# Variants of a minibinder against mouse dual specificity protein phosphatase 15

The target is the tyrosine-protein phosphatase domain of mouse dual specificity protein phosphatase 15.

Target sequence: GMTKVLPGLYLGNFIDAKDPDQLGRNKITHIISIHESPQPLLQDITYLRISVSDTPEVPIKKHFKECVHFIHSCRLNGGNCLVHCFAGISRSTTIVIAYVMTVTGLGWQEVLEAIKASRPIANPNPGFRQQLEEFGWANSQ

Starting binder sequence: MKVTGYMIGNMLILFVTIPSNTSKKERKKVKKLFKKVGQKILKLLKKENPDIEFEVAVVIQDEKGDVFETFPVEPN

Modelled complex:
């Protein structure tokens, strides 16, 4: 099932994003969908769709600020956001880490370790880890 | 080459572990192989449990768990 990362922020896979029981139970109002298969949009859910593959060479970092804004706006307005990719391992975890780094000031490694306590399979690919490191540096300047 | 399965809900994740120095050419061969393997597994899961909507994902990684690529298995 989907993993609660923070109040109002969830991390999951493709099945979690289509599961009406989980979406209802967790009161999901916003979804970031990363490299999803063609799917009907659910009514009453606000979507941000991002097309990236899970390979180290993909510049996922160019989506960080857009995703951070989407998640933060959702949470400030009392909504609940699910961030998912197909497997819920690399791409979605990377986006969630970028957000948590922004709002807490923690490094990506600390954030990843905290997520793995609840979602052991969370594992950004090495290229995404390098991009998170760069993002953390940019935010500290 | 080591292959392990991890089931989370109705999604089966196949972790395919290959040496860290495996070339891009060889990784593409592994990807092609496991697309076919995953399709066979998905077909068997659906045959044995026709009321369940299963998904299969493949994670190609090295011995340290560093991911080369993750991809969905499309039904045939």
């Amino acid at each position: 099932g989907m993993t609660k990362v923070l109040p109002g922020l969830y991390l999951g896979n493709f099945i979690d994003a289509k599961d009406p029981d989980q979406l209802g139970r967790n009161k999901i109002t916003h979804i970031i969908s990363i490299h999803e298969s063609p799917q009907p949009l659910l009514q009453d859910i606000t979507y941000l769709r991002i097309s990236v593959s899970d390979t180290p060479e993909v510049p996922i970092k160019k989506h960080f600020k857009e995703c951070v804004h989407f998640i933060h706006s959702c949470r400030l307005n009392g909504g609940n956001c699910l961030v998912h990719c197909f497997a819920g391992i690399s791409r979605s975890t990377t986006i969630v880490i970028a957000y948590v780094m922004t709002v807490t000031g923690l490094g990506w490694q600390e954030v990843l370790e905290a997520i793995k306590a609840s979602r052991p399979i969370a594992n950004p690919n090495p290229g995404f880890r390098q991009q998170l490191e760069e993002f953390g540096w940019a935010n500290s300047q | 080459m080591k292959v392990t399965g991890y089931m989370i809900g109705n999604m089966l994740i196949l972790f395919v572990t290959i040496p860290s120095n495996t070339s891009k050419k060889e990784r593409k061969k592994v990807k092609k192989l496991f697309k076919k393997v995953g399709q066979k597994i998905l077909k068997l899961l659906k045959k044995e449990n026709p009321d369940i909507e299963f998904e299969v994902a493949v994670v190609i990684q090295d011995e340290k768990g560093d991911v080369f690529e993750t991809f969905p298995v499309e039904p045939n």

None of these binders has been made or assayed; all structures and binding effects are computed predictions.

(1) The first variant applies E55->N/E69->L to the starting binder, the initial baseline. Binder E55 lies against target F14, I15 and F86 and forms a salt bridge with K18, while binder E69 touches target T55. Predicted binding is weaker. No reliable pose emerges, though losing the charge pair with K18 may contribute.

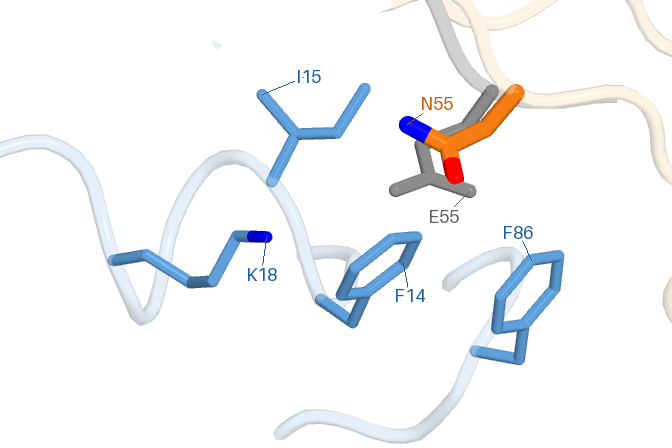
E55->N near target F14, I15, K18 and F86, with the old side chain gray, the new one orange and target residues blue. In every panel, a dashed line is a polar contact in that particular model; the text follows the consensus of the predictions, so the two can differ.

(2) V67->D/P72->M changes a loop valine resting on target N125 and a strand 4 proline resting on target F86. The variant is predicted to bind worse. Its placement is uncertain, but a carboxylate may be costly to bury where valine sat.

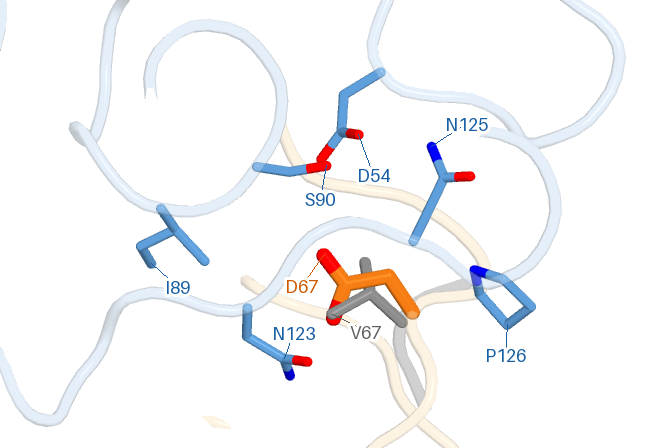
V67->D, overlaid on the baseline pose, near target N123, N125 and P126.

(3) In N10->L/D66->W, both edits fall in loops, where binder N10 grazes target I15 and binder D66 contacts target P126. The modelled interaction gets weaker. Without a dependable pose, contacts cannot explain the result.

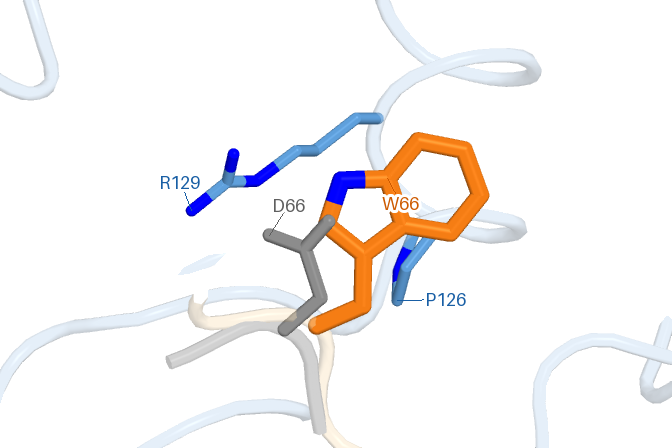
D66->W, overlaid on the baseline pose, beside target P126 and R129.

(4) Y6->R/N10->E replaces the strand 1 tyrosine lying on target I121 and the loop asparagine near target I15. Predicted binding is much stronger, and this variant becomes the baseline. Both new side chains only brush those target residues, but binder I8 now meets I121, and binder T70 gains a backbone-to-backbone hydrogen bond with target D54. The pair of edits may let the strands settle more favorably against the target.

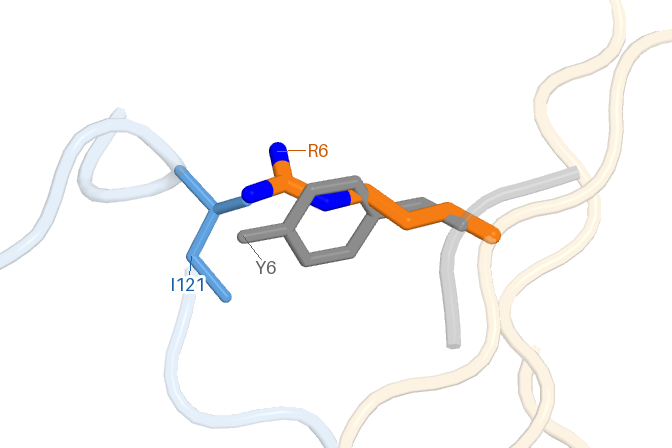
Y6->R beside target I121.

(5) T70->H/P72->Y alters strand 4, where the threonine hydrogen-bonds to target D54 and the proline contacts target F86. This variant is predicted to bind much worse. It cannot be placed reliably; the larger rings may disrupt the close approach to D54.

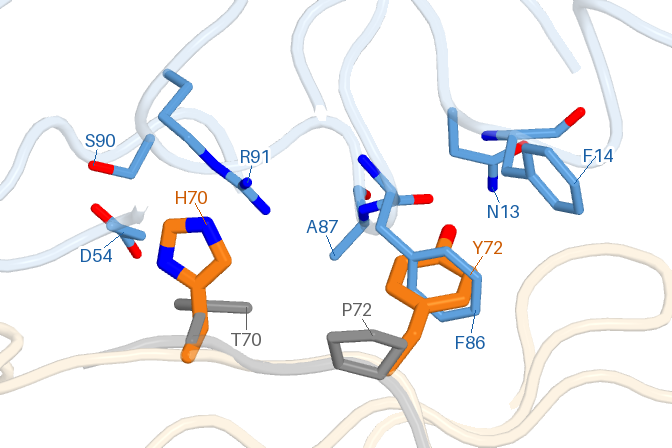
T70->H/P72->Y, overlaid on the baseline pose, near target D54, F86 and R91.

(6) E55->L/D66->G removes two acids, the strand 3 partner of target K18 and the loop contact with target P126. The modelled interaction gets much weaker. Leucine retains target F14, I15 and F86 but cannot form the salt bridge, and glycine scarcely reaches P126. Either loss could matter.

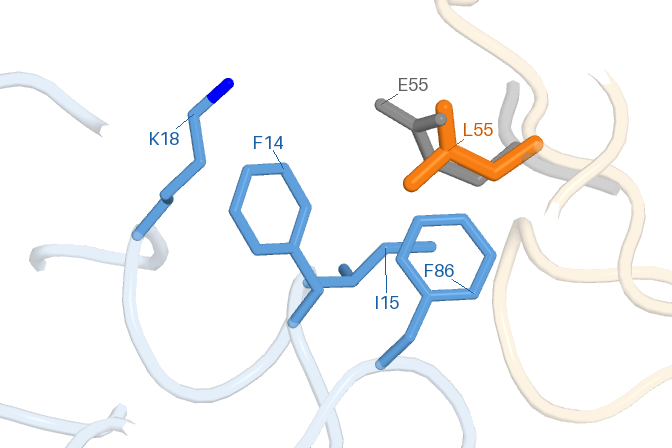
E55->L among target F14, I15, K18 and F86.

(7) E69->K/T70->N edits the strand 4 neighbors that contact target T55 and D54, respectively. Predicted binding is far weaker. Lysine only skims both residues, and asparagine keeps a hydrogen bond to D54 but loses those involving the backbone. Poorer strand alignment may outweigh the closer contact that binder R6 gains with target I121.

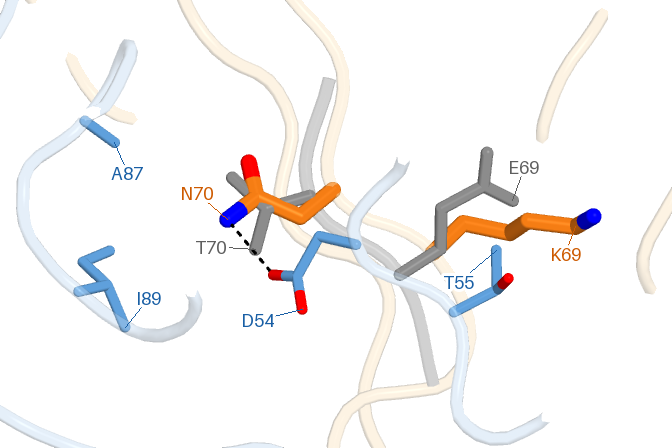
E69->K/T70->N near target D54, T55, A87 and I89.

(8) M11->H replaces the strand 2 methionine nestled among target N13, I15, F86 and A87. With this edit alone, the design is predicted to bind much worse. No trustworthy pose results. A rigid, polar ring probably suits this largely nonpolar patch less well than flexible methionine does.

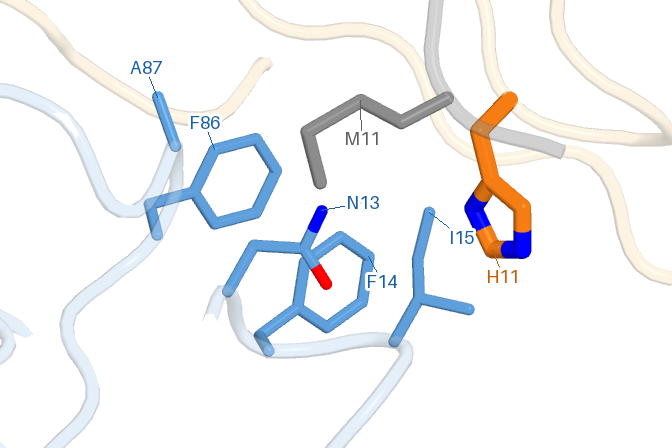
M11->H among target N13, I15, F86 and A87.

(9) V56->H/E69->D changes a strand 3 valine at the fringe of target F86 and shortens the acid on target T55. The modelled interaction gets stronger, and both edits join the baseline. Histidine remains peripheral and aspartate still touches T55, while binder T70 loses backbone hydrogen bonding to target D54. These contacts do not explain the gain.

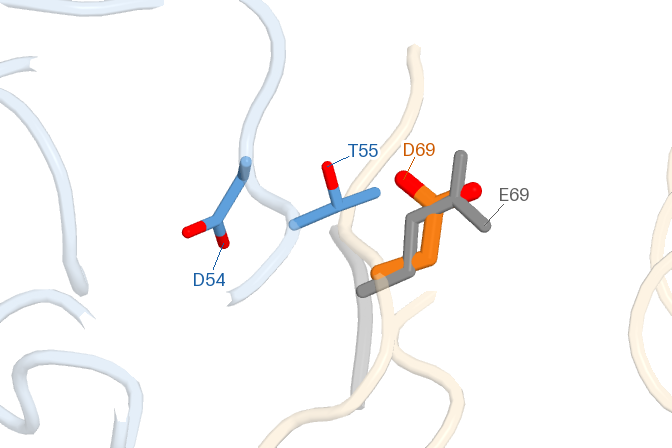
E69->D beside target D54 and T55.

(10) M11->W/D69->R enlarges the residue lodged among target N13, I15, F86 and A87 and reverses the charge beside target T55. Predicted binding is much weaker. The pose is unresolved, but tryptophan may be too bulky for methionine's site, and arginine may add its own penalty.

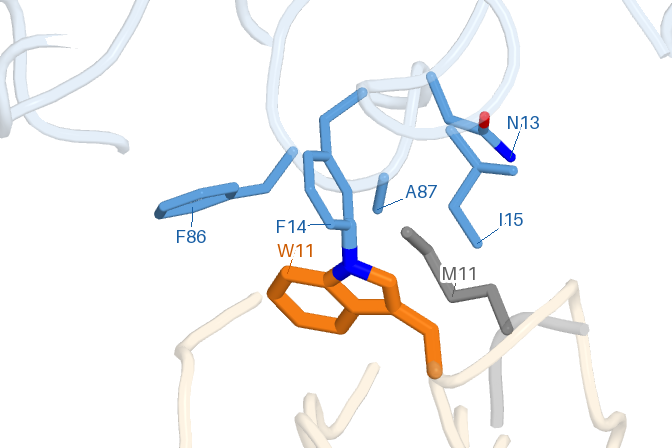
M11->W among target N13, I15, F86 and A87.

(11) E55->Y/T70->L replaces the binder's polar partners for target K18 and D54. The variant is predicted to bind far worse. Tyrosine keeps the nonpolar contacts but offers K18 a hydrogen bond in place of the salt bridge. Leucine meets target I89 instead of D54, and binder D69 leaves target T55. Nonpolar contact apparently cannot replace the lost polar pairings.

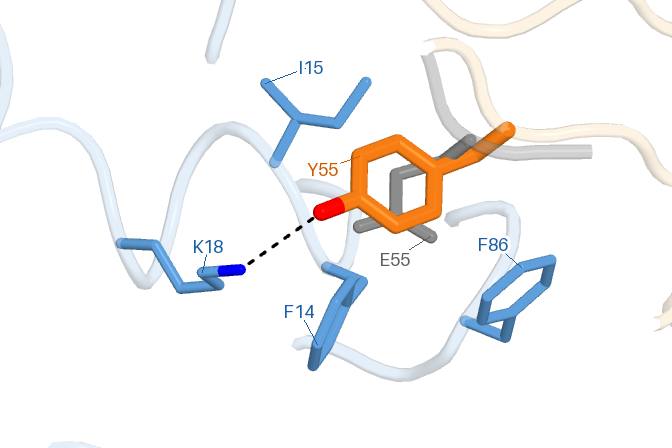
E55->Y among target F14, I15, K18 and F86.

(12) A57->G/D69->E removes a strand 3 methyl group from against target F86 and restores glutamate beside target T55. The modelled interaction gets much weaker. Glycine hardly reaches F86, and binder I13 loses target I89, although glutamate keeps T55 and binder T70 regains a backbone hydrogen bond to target D54. Glycine may leave a gap and loosen the strand, but its effect is not isolated.

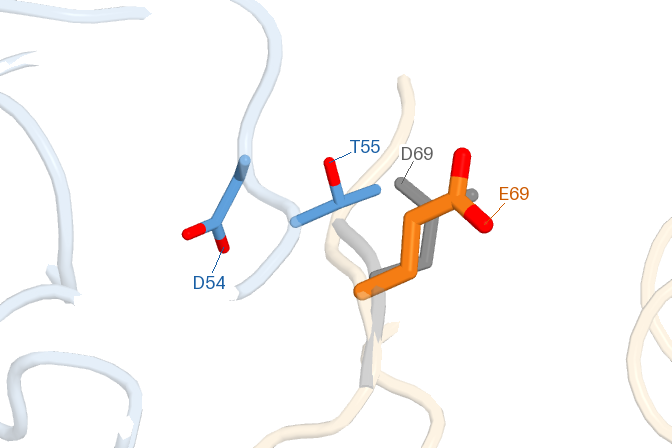
D69->E beside target D54 and T55.

(13) F68->Y/P72->Y puts tyrosines in strand 4, where phenylalanine skims target D54, T55 and P56 and proline meets target F86. Predicted binding is weaker. Binder Y68 stays marginal, while Y72 keeps target F86 and adds S37. The contacts give no clear reason, though proline's backbone restraint may be useful here.

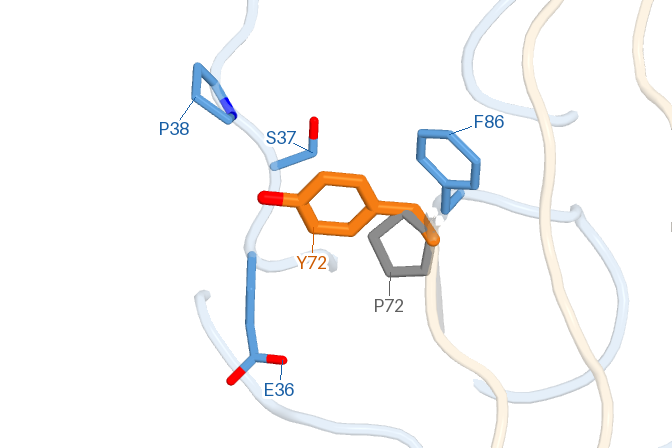
P72->Y near target E36, S37, P38 and F86.

(14) M11->H/E55->L changes two residues that share target I15 and F86, the glutamate also pairing with target K18. The combination is predicted to bind much worse. It has no reliable pose, as with histidine alone in variant 8, suggesting that a nearby leucine cannot make up for the lost methionine.

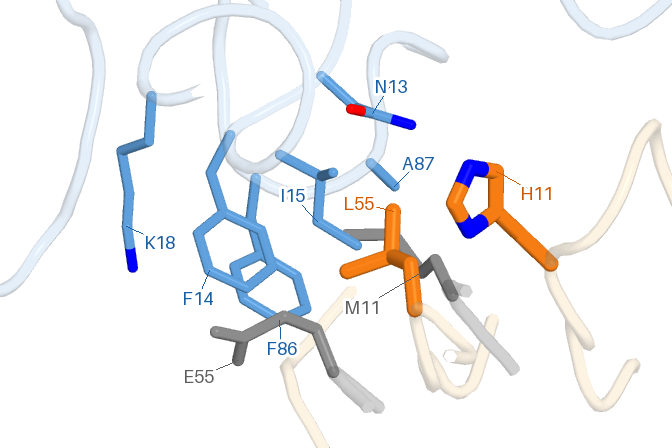
M11->H/E55->L near target N13, I15, K18 and F86.

(15) V67->I adds a carbon to the loop residue resting on target N125. The variant is predicted to bind better and becomes the baseline. Isoleucine keeps N125 and also reaches target N123, probably filling the available space more completely without introducing a charge.

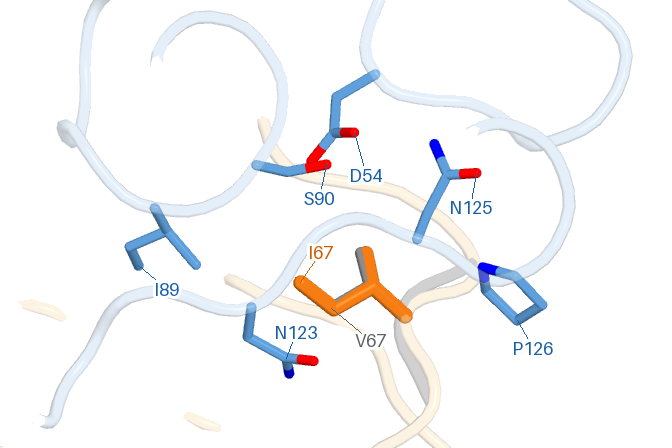
V67->I near target N123, N125 and P126.

(16) E10->D/D66->F shortens the loop acid grazing target I15 and replaces the one against target P126. The modelled interaction gets weaker. Both contacts persist, but binder F15 loses a baseline contact with target I121, which may reflect a small shift in seating.

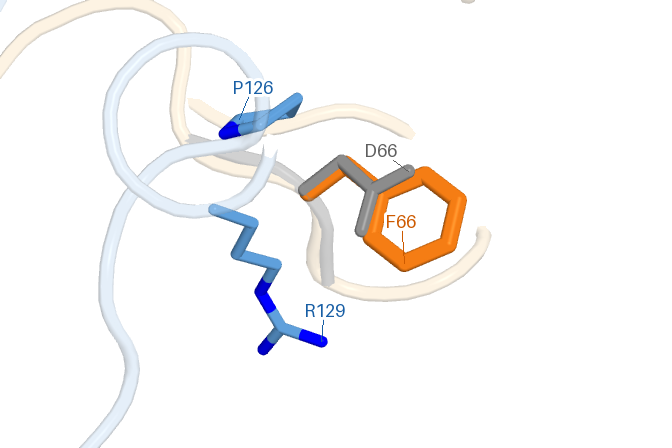
D66->F beside target P126 and R129.

(17) E55->G/H56->R edits strand 3, where glutamate engages target F14, I15, K18 and F86 and histidine brushes F86. Predicted binding is far weaker. Glycine retains only a faint touch on I15, and arginine stays peripheral. Binder E10 gains closer contact with I15, but binder I13 and F15 lose target I89 and I121, respectively. Losing both the packing and the charge of glutamate is a likely contributor.

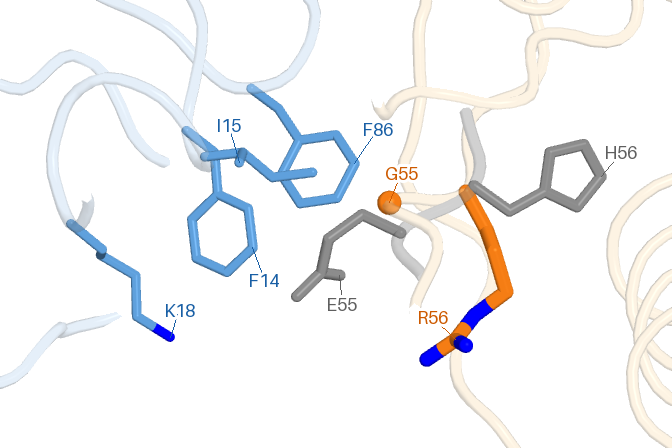
E55->G/H56->R near target F14, I15, K18 and F86.

The best design overall is variant 15, which carries Y6->R/N10->E/V56->H/V67->I/E69->D and is predicted to bind much better than the starting binder, with a confidently modelled interface.

Final binder sequence: MKVTGRMIGEMLILFVTIPSNTSKKERKKVKKLFKKVGQKILKLLKKENPDIEFEHAVVIQDEKGDIFDTFPVEPN

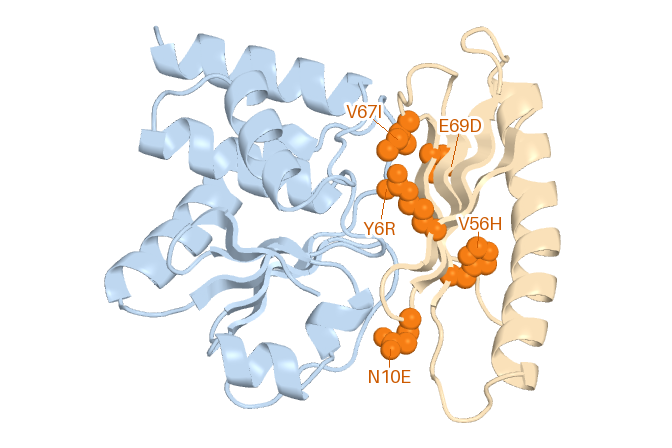
The final complex, with the target pale blue, the binder pale orange and side chains that differ from the start as orange spheres.

The predictions favor a binder that covers the target's nonpolar patch around I15 and F86 with flexible M11, small A57, P72 and the carbon chain of E55, whose carboxylate pairs with target K18. Hydrophobic binder I8 and F15 cover target I121, and binder I13 covers target I89. Among the polar contacts, the favored arrangement has binder T70 hydrogen-bonded to target D54, a short acid at binder position 69 against target T55, and binder K24 paired with target E57. In the binder loop, G65 makes a backbone hydrogen bond to target N123, D66 rests on target P126, and isoleucine at position 67 spans target N123 and N125.

The predictions disfavor rings at binder positions 11, 66 and 70, tyrosine at 72, glycine at 57 or 66, aspartate at 67, positive charge at 69, and any tested replacement of E55 or T70. Only the preferences for methionine over histidine at 11 and isoleucine over valine at 67 rest on single edits; the others are inferred from paired edits or modelled contacts.